# Reshaping a minibinder against a Rieske domain

The target was a Rieske 2Fe-2S domain-containing protein from Actinomycetota. Its site comprised strand residues M53, V54, F55, V60 and Q65, and loop residues R47, T51, G52, K56, P62, G63 and H64.

Target sequence: MWIDICSSEEIRKKKKVVAKHEEFNILVIFHNDQIFAFDNECVHKKRELHTGMVFKEKFVCPGHQWAFDLSTGWESVKEQGQPVYTCREVDGVVQLDLSSARVATSA

Starting binder, 82 residues: GRREWRRRVRRILRRIRREEPISEDTLRTINRIEEILEEYENDDDDEEILELILFLLDNSDLGYTLTRRGGIYRVEIFLRRP

Predicted complex (target, then binder):
């Protein structure tokens, strides 16, 4: 269930890439030499996340500024999880595992 | 010093709250910015904190100008014309 998203060079240059594949709408983020992936629809009000920003190892939604931990997707103030996916880099290509979706239920 | 911009932002927002006919959404943005400045008052990462504040302003009825010179930030904030 691994799909190719973009080159390793592209994600480092753009920092954020939106991947759409069938029903999937996923935001892929490069930050501090790591790659993270979120469902691109905010759990709060379905606002798309990609126009948001990274702040203090969290991703801030542009809608109502919910802030999701980059690693877990956990929003500690609202106590809700944004779905996250697993990424890897193989031979200069960023890959995403479509079957890896998970939602944190605690910090 | 390097943190003077934070005090100026608080002063400007207090003046806007007192003197301008602001919407409920703009008031929420002002409150949020004040909360951020309080929460990170001991955090030395001025550029990162400023970037979050500018992000909030960009999603509001408030406009701003920013000058960066020699590690000093000068920020002005104003209510945009209708």
């Amino acid at each position: 269930m691994w799909i190719d998203i973009c080159s390793s060079e592209e994600i480092r240059k753009k920092k954020k890439v939106v991947a759409k594949h069938e029903e999937f709408n996923i935001l892929v983020i490069f930050h501090n030499d790591q790659i993270f992936a979120f469902d691109n629809e905010c759990v709060h009000k379905k606002r798309e996340l990609h126009t948001g920003m990274v702040f203090k190892e969290k991703f801030v939604c542009p809608g109502h500024q919910w802030a999701f931990d980059l690693s877990t997707g956990w929003e500690s103030v609202k106590e809700q999880g944004q779905p996250v996916y697993t990424c890897r880099e193989v031979d200069g290509v960023v890959q995403l595992d479509l079957s890896s979706a998970r939602v944190a239920t605690s910090a | 010093g390097r943190r003077e911009w934070r005090r100026r932002v608080r002063r400007i927002l207090r003046r806007i709250r007192r003197e301008e006919p602001i919407s409920e959404d703009t008031l929420r943005t002002i409150n949020r910015i004040e909360e951020i400045l309080e929460e990170y008052e001991n955090d030395d990462d001025d550029e990162e904190i400023l970037e979050l504040i500018l992000f909030l302003l960009d999603n509001s009825d408030l406009g701003y100008t920013l000058t960066r010179r020699g590690g000093i930030y000068r920020v002005e904030i104003f209510l945009r014309r209708p």

Initially, the binder's Y40, E48, L52, F55 and L56 lay against the site, while its D43, D45 and E48 formed salt bridges with target K56. Each design was made from the best so far, the incumbent, and compared with it. All structures and shifts in binding described here were computed, not measured.

## Helices 2 and 3 over the target's strands

Together, R28Y and L52Y increased the binder's predicted affinity. On helix 2, R28 had made no steady contact, whereas Y28 grazed target H64 and Q65. On helix 3, Y52 kept leucine's contacts with target F55 and V60 and also reached M53. The rings may have covered more surface, though neither was tested alone. This design became the incumbent.

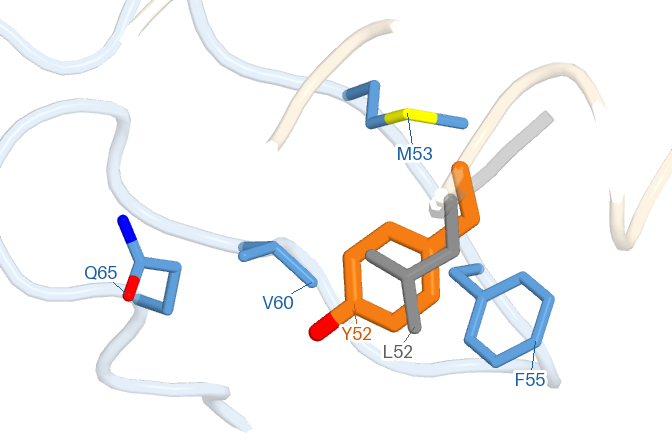
L52Y beside target M53, F55, V60 and Q65, with the old side chain gray, the new one orange and target residues blue. The close-ups each come from a single predicted structure, whose polar contacts are dashed; only those that persist from model to model count as bonds in the text.

With Y52N and N59M applied, predicted binding was greatly reduced. No reliable complex emerged. Binder Y52 had covered target M53, F55 and V60, while N59 had only brushed R47 and P62. A small polar asparagine probably suited that hydrophobic patch poorly, but either change could have contributed.

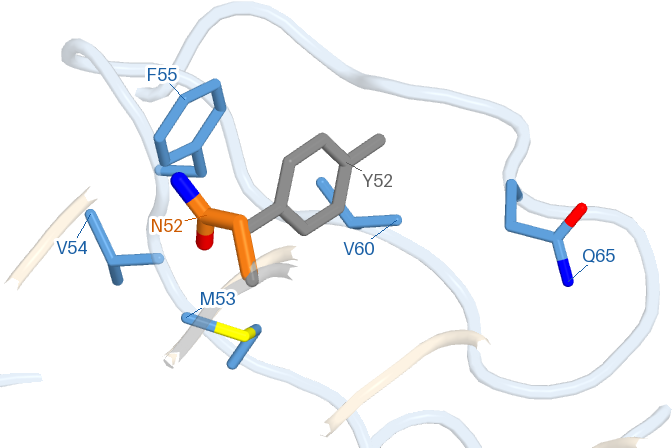
Y52N laid onto the earlier design's pose, near target M53, F55 and V60.

The F55I form of the binder was predicted to grip far less tightly. Its phenylalanine on helix 3 had rested on target G52, M53, V60 and P62; with isoleucine, the binder could not be placed with confidence. Hydrophobicity alone was apparently insufficient, perhaps because isoleucine is shorter and branches near the backbone.

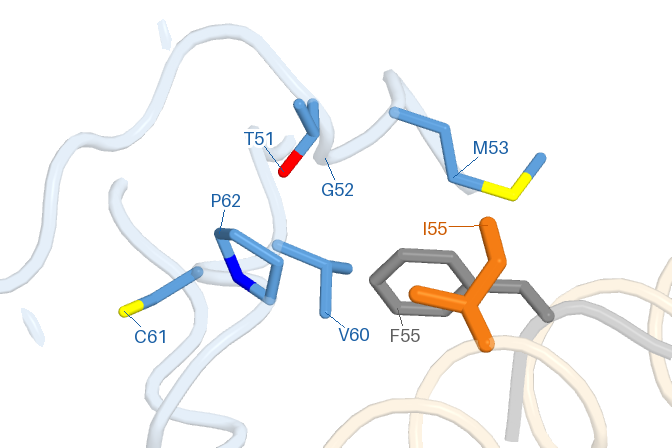
F55I with target G52, M53, V60 and P62.

For Y40N with E48D, the computed result was a large loss relative to the incumbent. Binder Y40 and E48 had both lain against target F55 and K56, with E48 also making a salt bridge and a backbone hydrogen bond to K56. The shorter replacements may have fallen out of reach, but the variant's placement was too uncertain to tell.

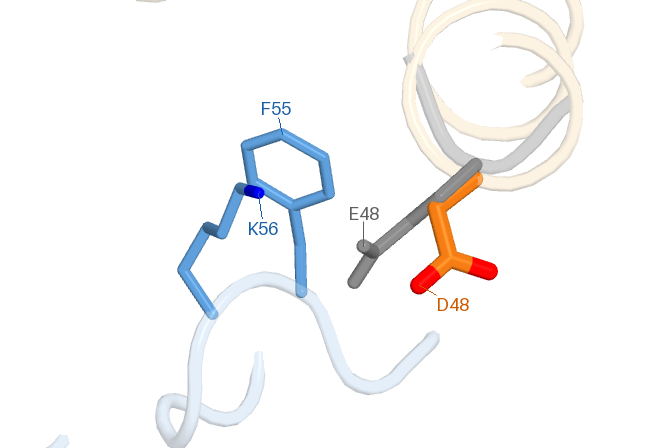
E48D beside target F55 and K56.

With Y52M and L56M engineered in, the binder became a tighter predicted partner. M52 still covered target M53, F55 and V60, and M56 met Q65 as leucine had. Elsewhere, binder Y28 settled against target H64 and hydrogen-bonded to its backbone, and binder I36 reached target F55. The flexible methionines may have let the helices seat better. Both were carried into the new incumbent.

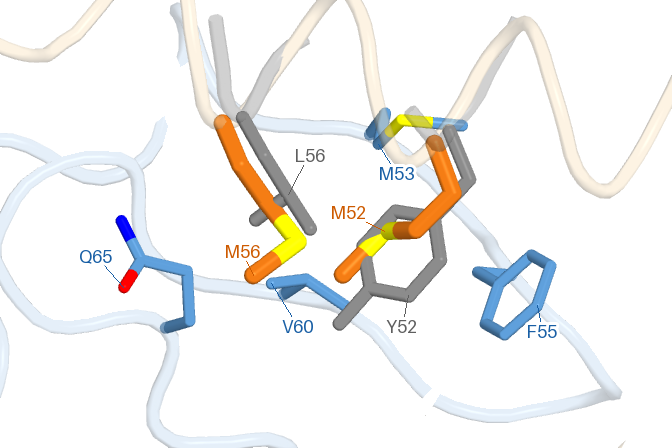
Y52M and L56M against target M53, F55, V60 and Q65.

Y40E and M56S sharply decreased predicted affinity. Binder E40 retained tyrosine's contacts with target F55 and K56 and added a salt bridge to K56, while S56 only skimmed Q65. The new charge pair apparently could not offset losing the ring, the methionine's bulk, or both.

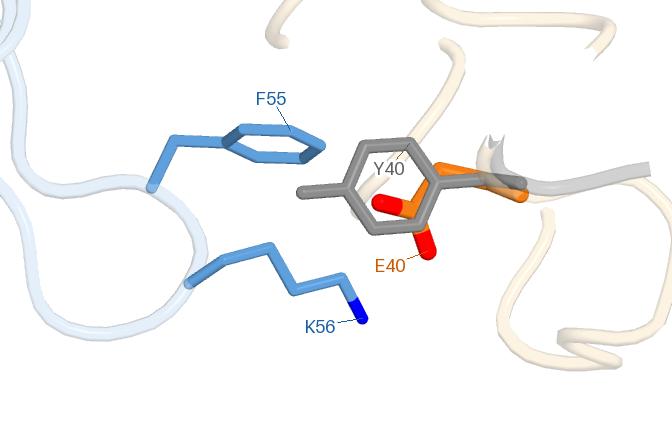
Y40E beside target F55 and K56.

With E51I and F55I applied, modelled binding was much weaker. On helix 3, E51 had leaned on target M53, and binder F55 on G52, M53, V60 and P62. No dependable arrangement remained. F55I had done as much alone, so little could be learned about E51I.

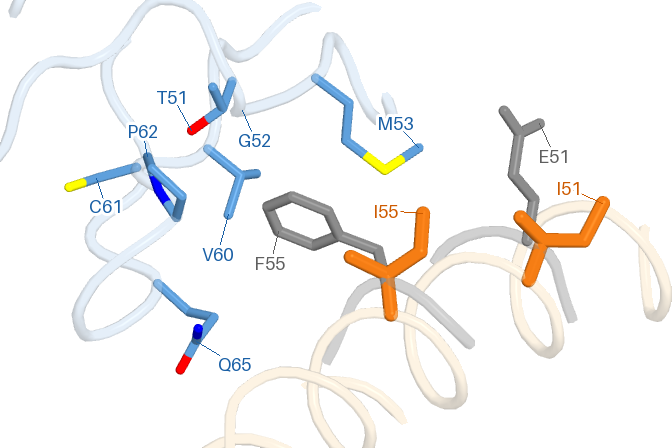
E51I and F55I near target G52, M53, V60 and P62.

## Helix 2 and its neighbours facing target Q65 and F55

The R32I form was expected to hold the target far less tightly. Binder R32, on helix 2, had made only glancing contact with target Q65, yet isoleucine left the complex without a trustworthy structure. So light a contact did not explain the loss.

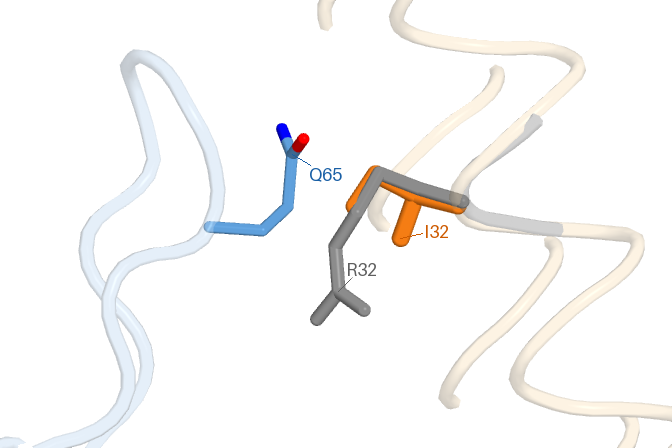
R32I laid onto the earlier design's pose, beside target Q65.

The predicted result for R32E with E48R was a steep fall from the incumbent. Binder R32 had brushed target Q65, and E48 had touched target F55 and paired with K56; the variant found no convincing fit. Arginine at 48 might have repelled that lysine, though the two charge reversals were not separated.

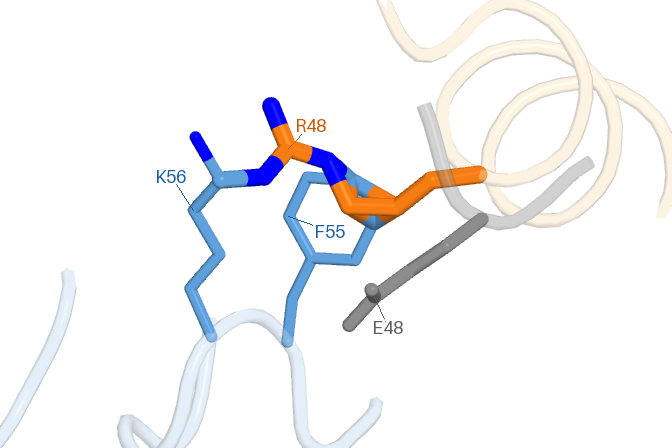
E48R near target F55 and K56.

R32Y and N59T made the binder a much looser partner in the model. Y32 lay more fully against target Q65 than arginine had. On helix 3, T59 kept asparagine's contact with target P62 but traded a hydrogen bond to R47 for bonds to Q65. Losing the R47 link or the binder's arginine may have outweighed those additions.

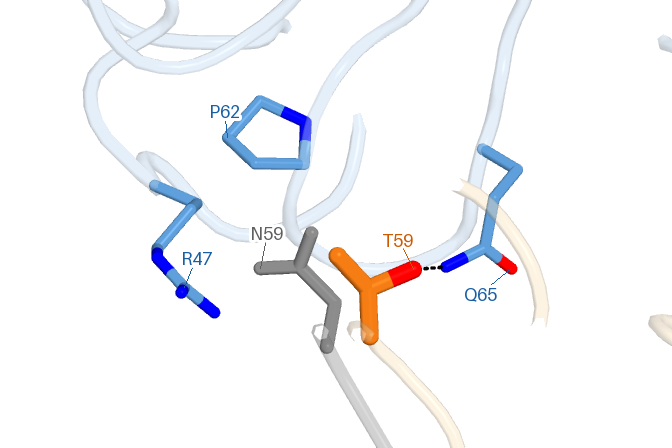
N59T among target R47, P62 and Q65.

I36E decreased the binder's predicted affinity. On helix 2, isoleucine had sat against target F55, which glutamate scarcely reached. A carboxylate was probably a poor substitute for hydrocarbon beside that ring.

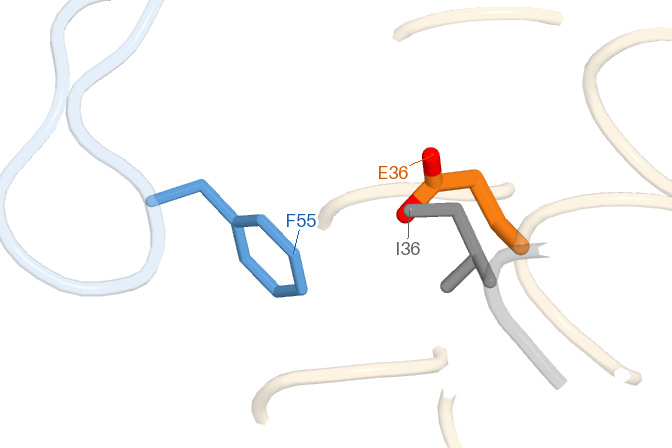
I36E beside target F55.

## Helix 3 from target P62 to K56

With F55Y applied to the binder, predicted binding was reduced. Tyrosine kept phenylalanine's contacts with target G52, M53, V60 and P62 and added a hydrogen bond to the V60 backbone. The contacts did not account for the decline; accommodating a hydroxyl on a rigid ring may have cost more than the bond returned.

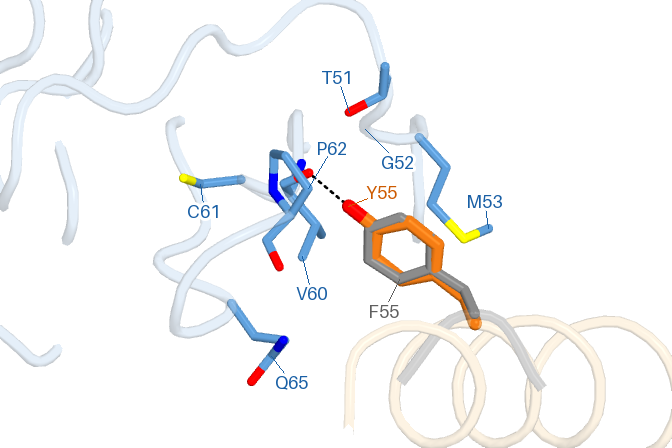
F55Y with target G52, M53, V60 and P62.

The F55M form of the binder was predicted to grip far more tightly. Methionine touched target G52, M53, V60 and P62, just as phenylalanine had, but the surroundings shifted. Binder R32 gained a hydrogen bond to target Q65, and binder N59 one to the backbone of target T51. Binder I49 met target F55, while I36 lost that contact. A long, unbranched, flexible chain plausibly fitted where the rings and isoleucine did less well. This design became the incumbent.

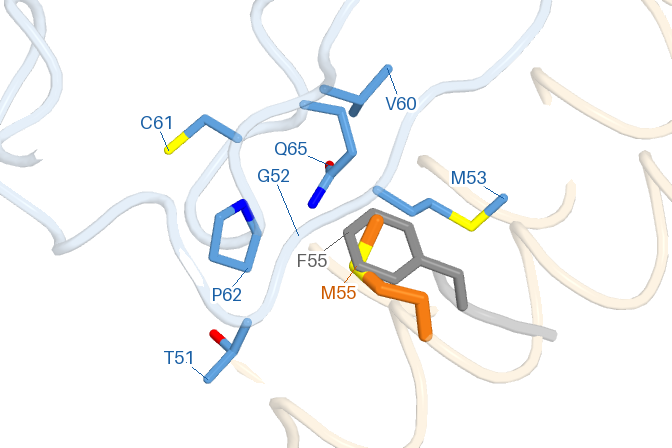
F55M with target T51, G52, M53, V60, P62 and Q65.

For M52S, the computed outcome was a heavy loss against the incumbent. Binder M52 had spanned target F55, V60 and Q65, and serine left no credible bound structure. This single change suggested that the position needed hydrophobic bulk, which leucine, tyrosine and methionine had all supplied.

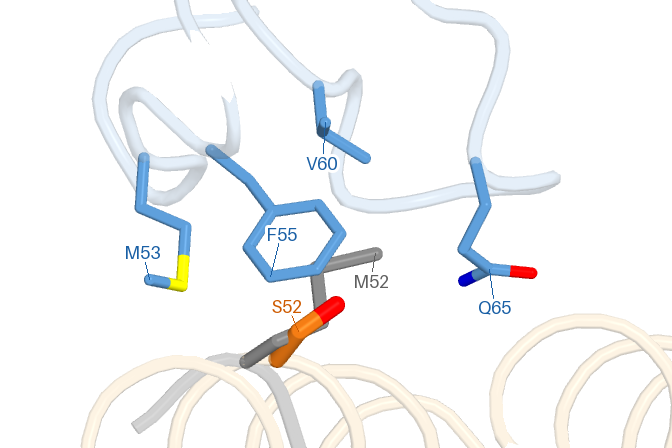
M52S near target M53, F55, V60 and Q65.

With E48K and E51A engineered in, the binder was a far looser predicted partner. Binder E48 had touched target F55 and held K56 through its side chain and backbone, while E51 had rested on target M53. Both acids were gone, and the variant's position on the target was unresolved.

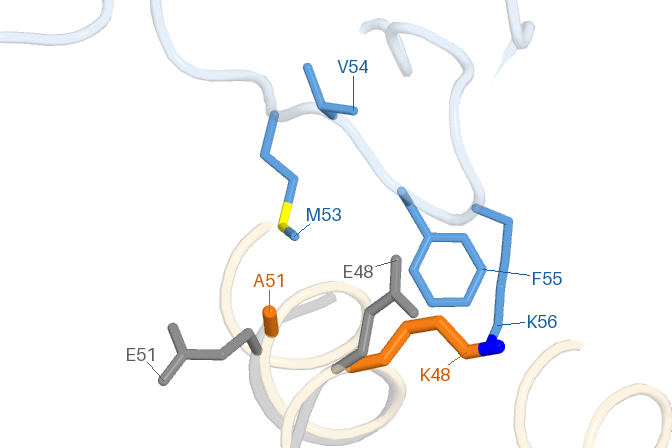
E48K and E51A laid onto the earlier design's pose, near target M53, F55 and K56.

E51D and N59Y greatly decreased predicted affinity. Binder D51 still met target M53. Y59 kept the hydrogen bond to target R47 and lay against R47, P62 and G63, but lacked asparagine's bonds to T51. Binder M55 also lost target V60. The bulky ring may have displaced helix 3, although the shorter acid could have shared responsibility.

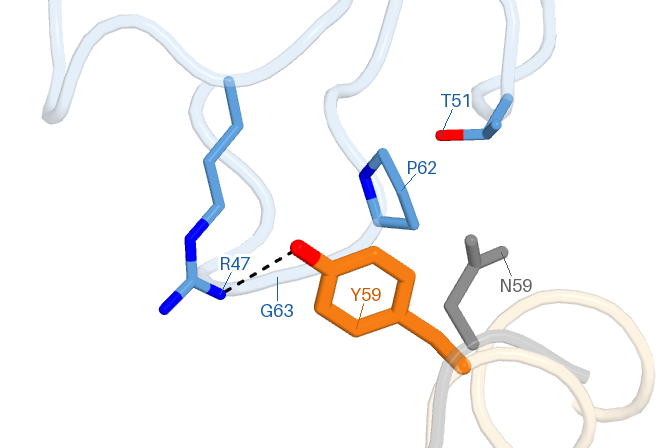
N59Y among target R47, T51, P62 and G63.

With E48K applied alone, modelled binding was strongly reduced. Binder K48 lay against target M53 and F55, but glutamate's salt bridge and backbone hydrogen bond to K56 were gone. Binder M52 exchanged target Q65 for M53, and binder M55 lost V60. Replacing attraction to K56 with a like charge probably unsettled the helix.

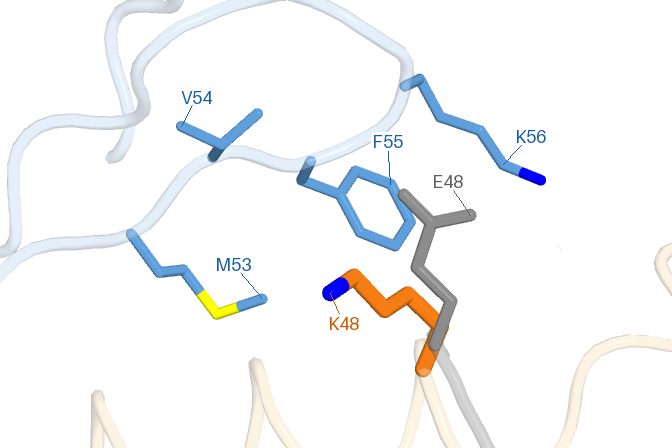
E48K near target M53, F55 and K56.

## What the target wants from a binder

The best design carried R28Y, L52M, F55M and L56M. It had a confidently modelled interface and far stronger predicted binding than the start.

Final binder: GRREWRRRVRRILRRIRREEPISEDTLYTINRIEEILEEYENDDDDEEILEMILMMLDNSDLGYTLTRRGGIYRVEIFLRRP

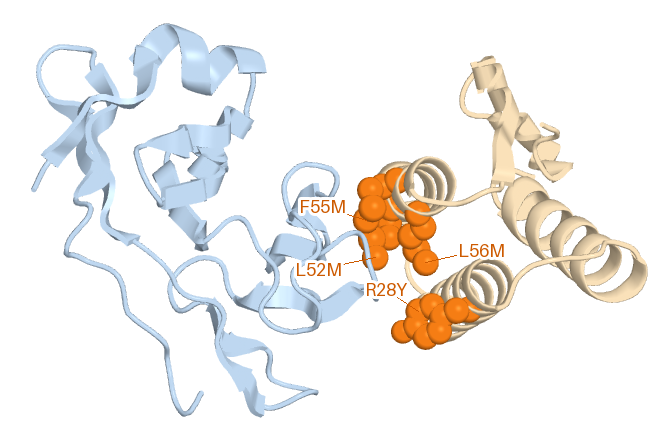
The final complex, with the target pale blue, the binder pale orange and side chains that differ from the start as orange spheres.

The predictions favored a hydrophobic centre on helix 3, with methionine at binder positions 52 and 55 covering target M53, F55, V60 and P62. Position 55 gave the clearest lesson: methionine surpassed phenylalanine, while tyrosine and especially isoleucine fell short. Position 52 needed a sizeable, largely nonpolar side chain.

Around that centre, the predictions favored glutamate at binder 48 facing target K56, and arginine at binder 32 beside target Q65. The binder's Y28 at target H64, Y40 at F55 and K56, E51 at M53, M56 at Q65, and N59 at R47 and T51 completed the main contacts, though these positions were only ever changed in pairs.

The predictions argued against small polar residues at binder 52, positive charge at 48, glutamate at 36 and isoleucine at 32. An extra hydrogen bond or salt bridge did not by itself ensure better predicted binding.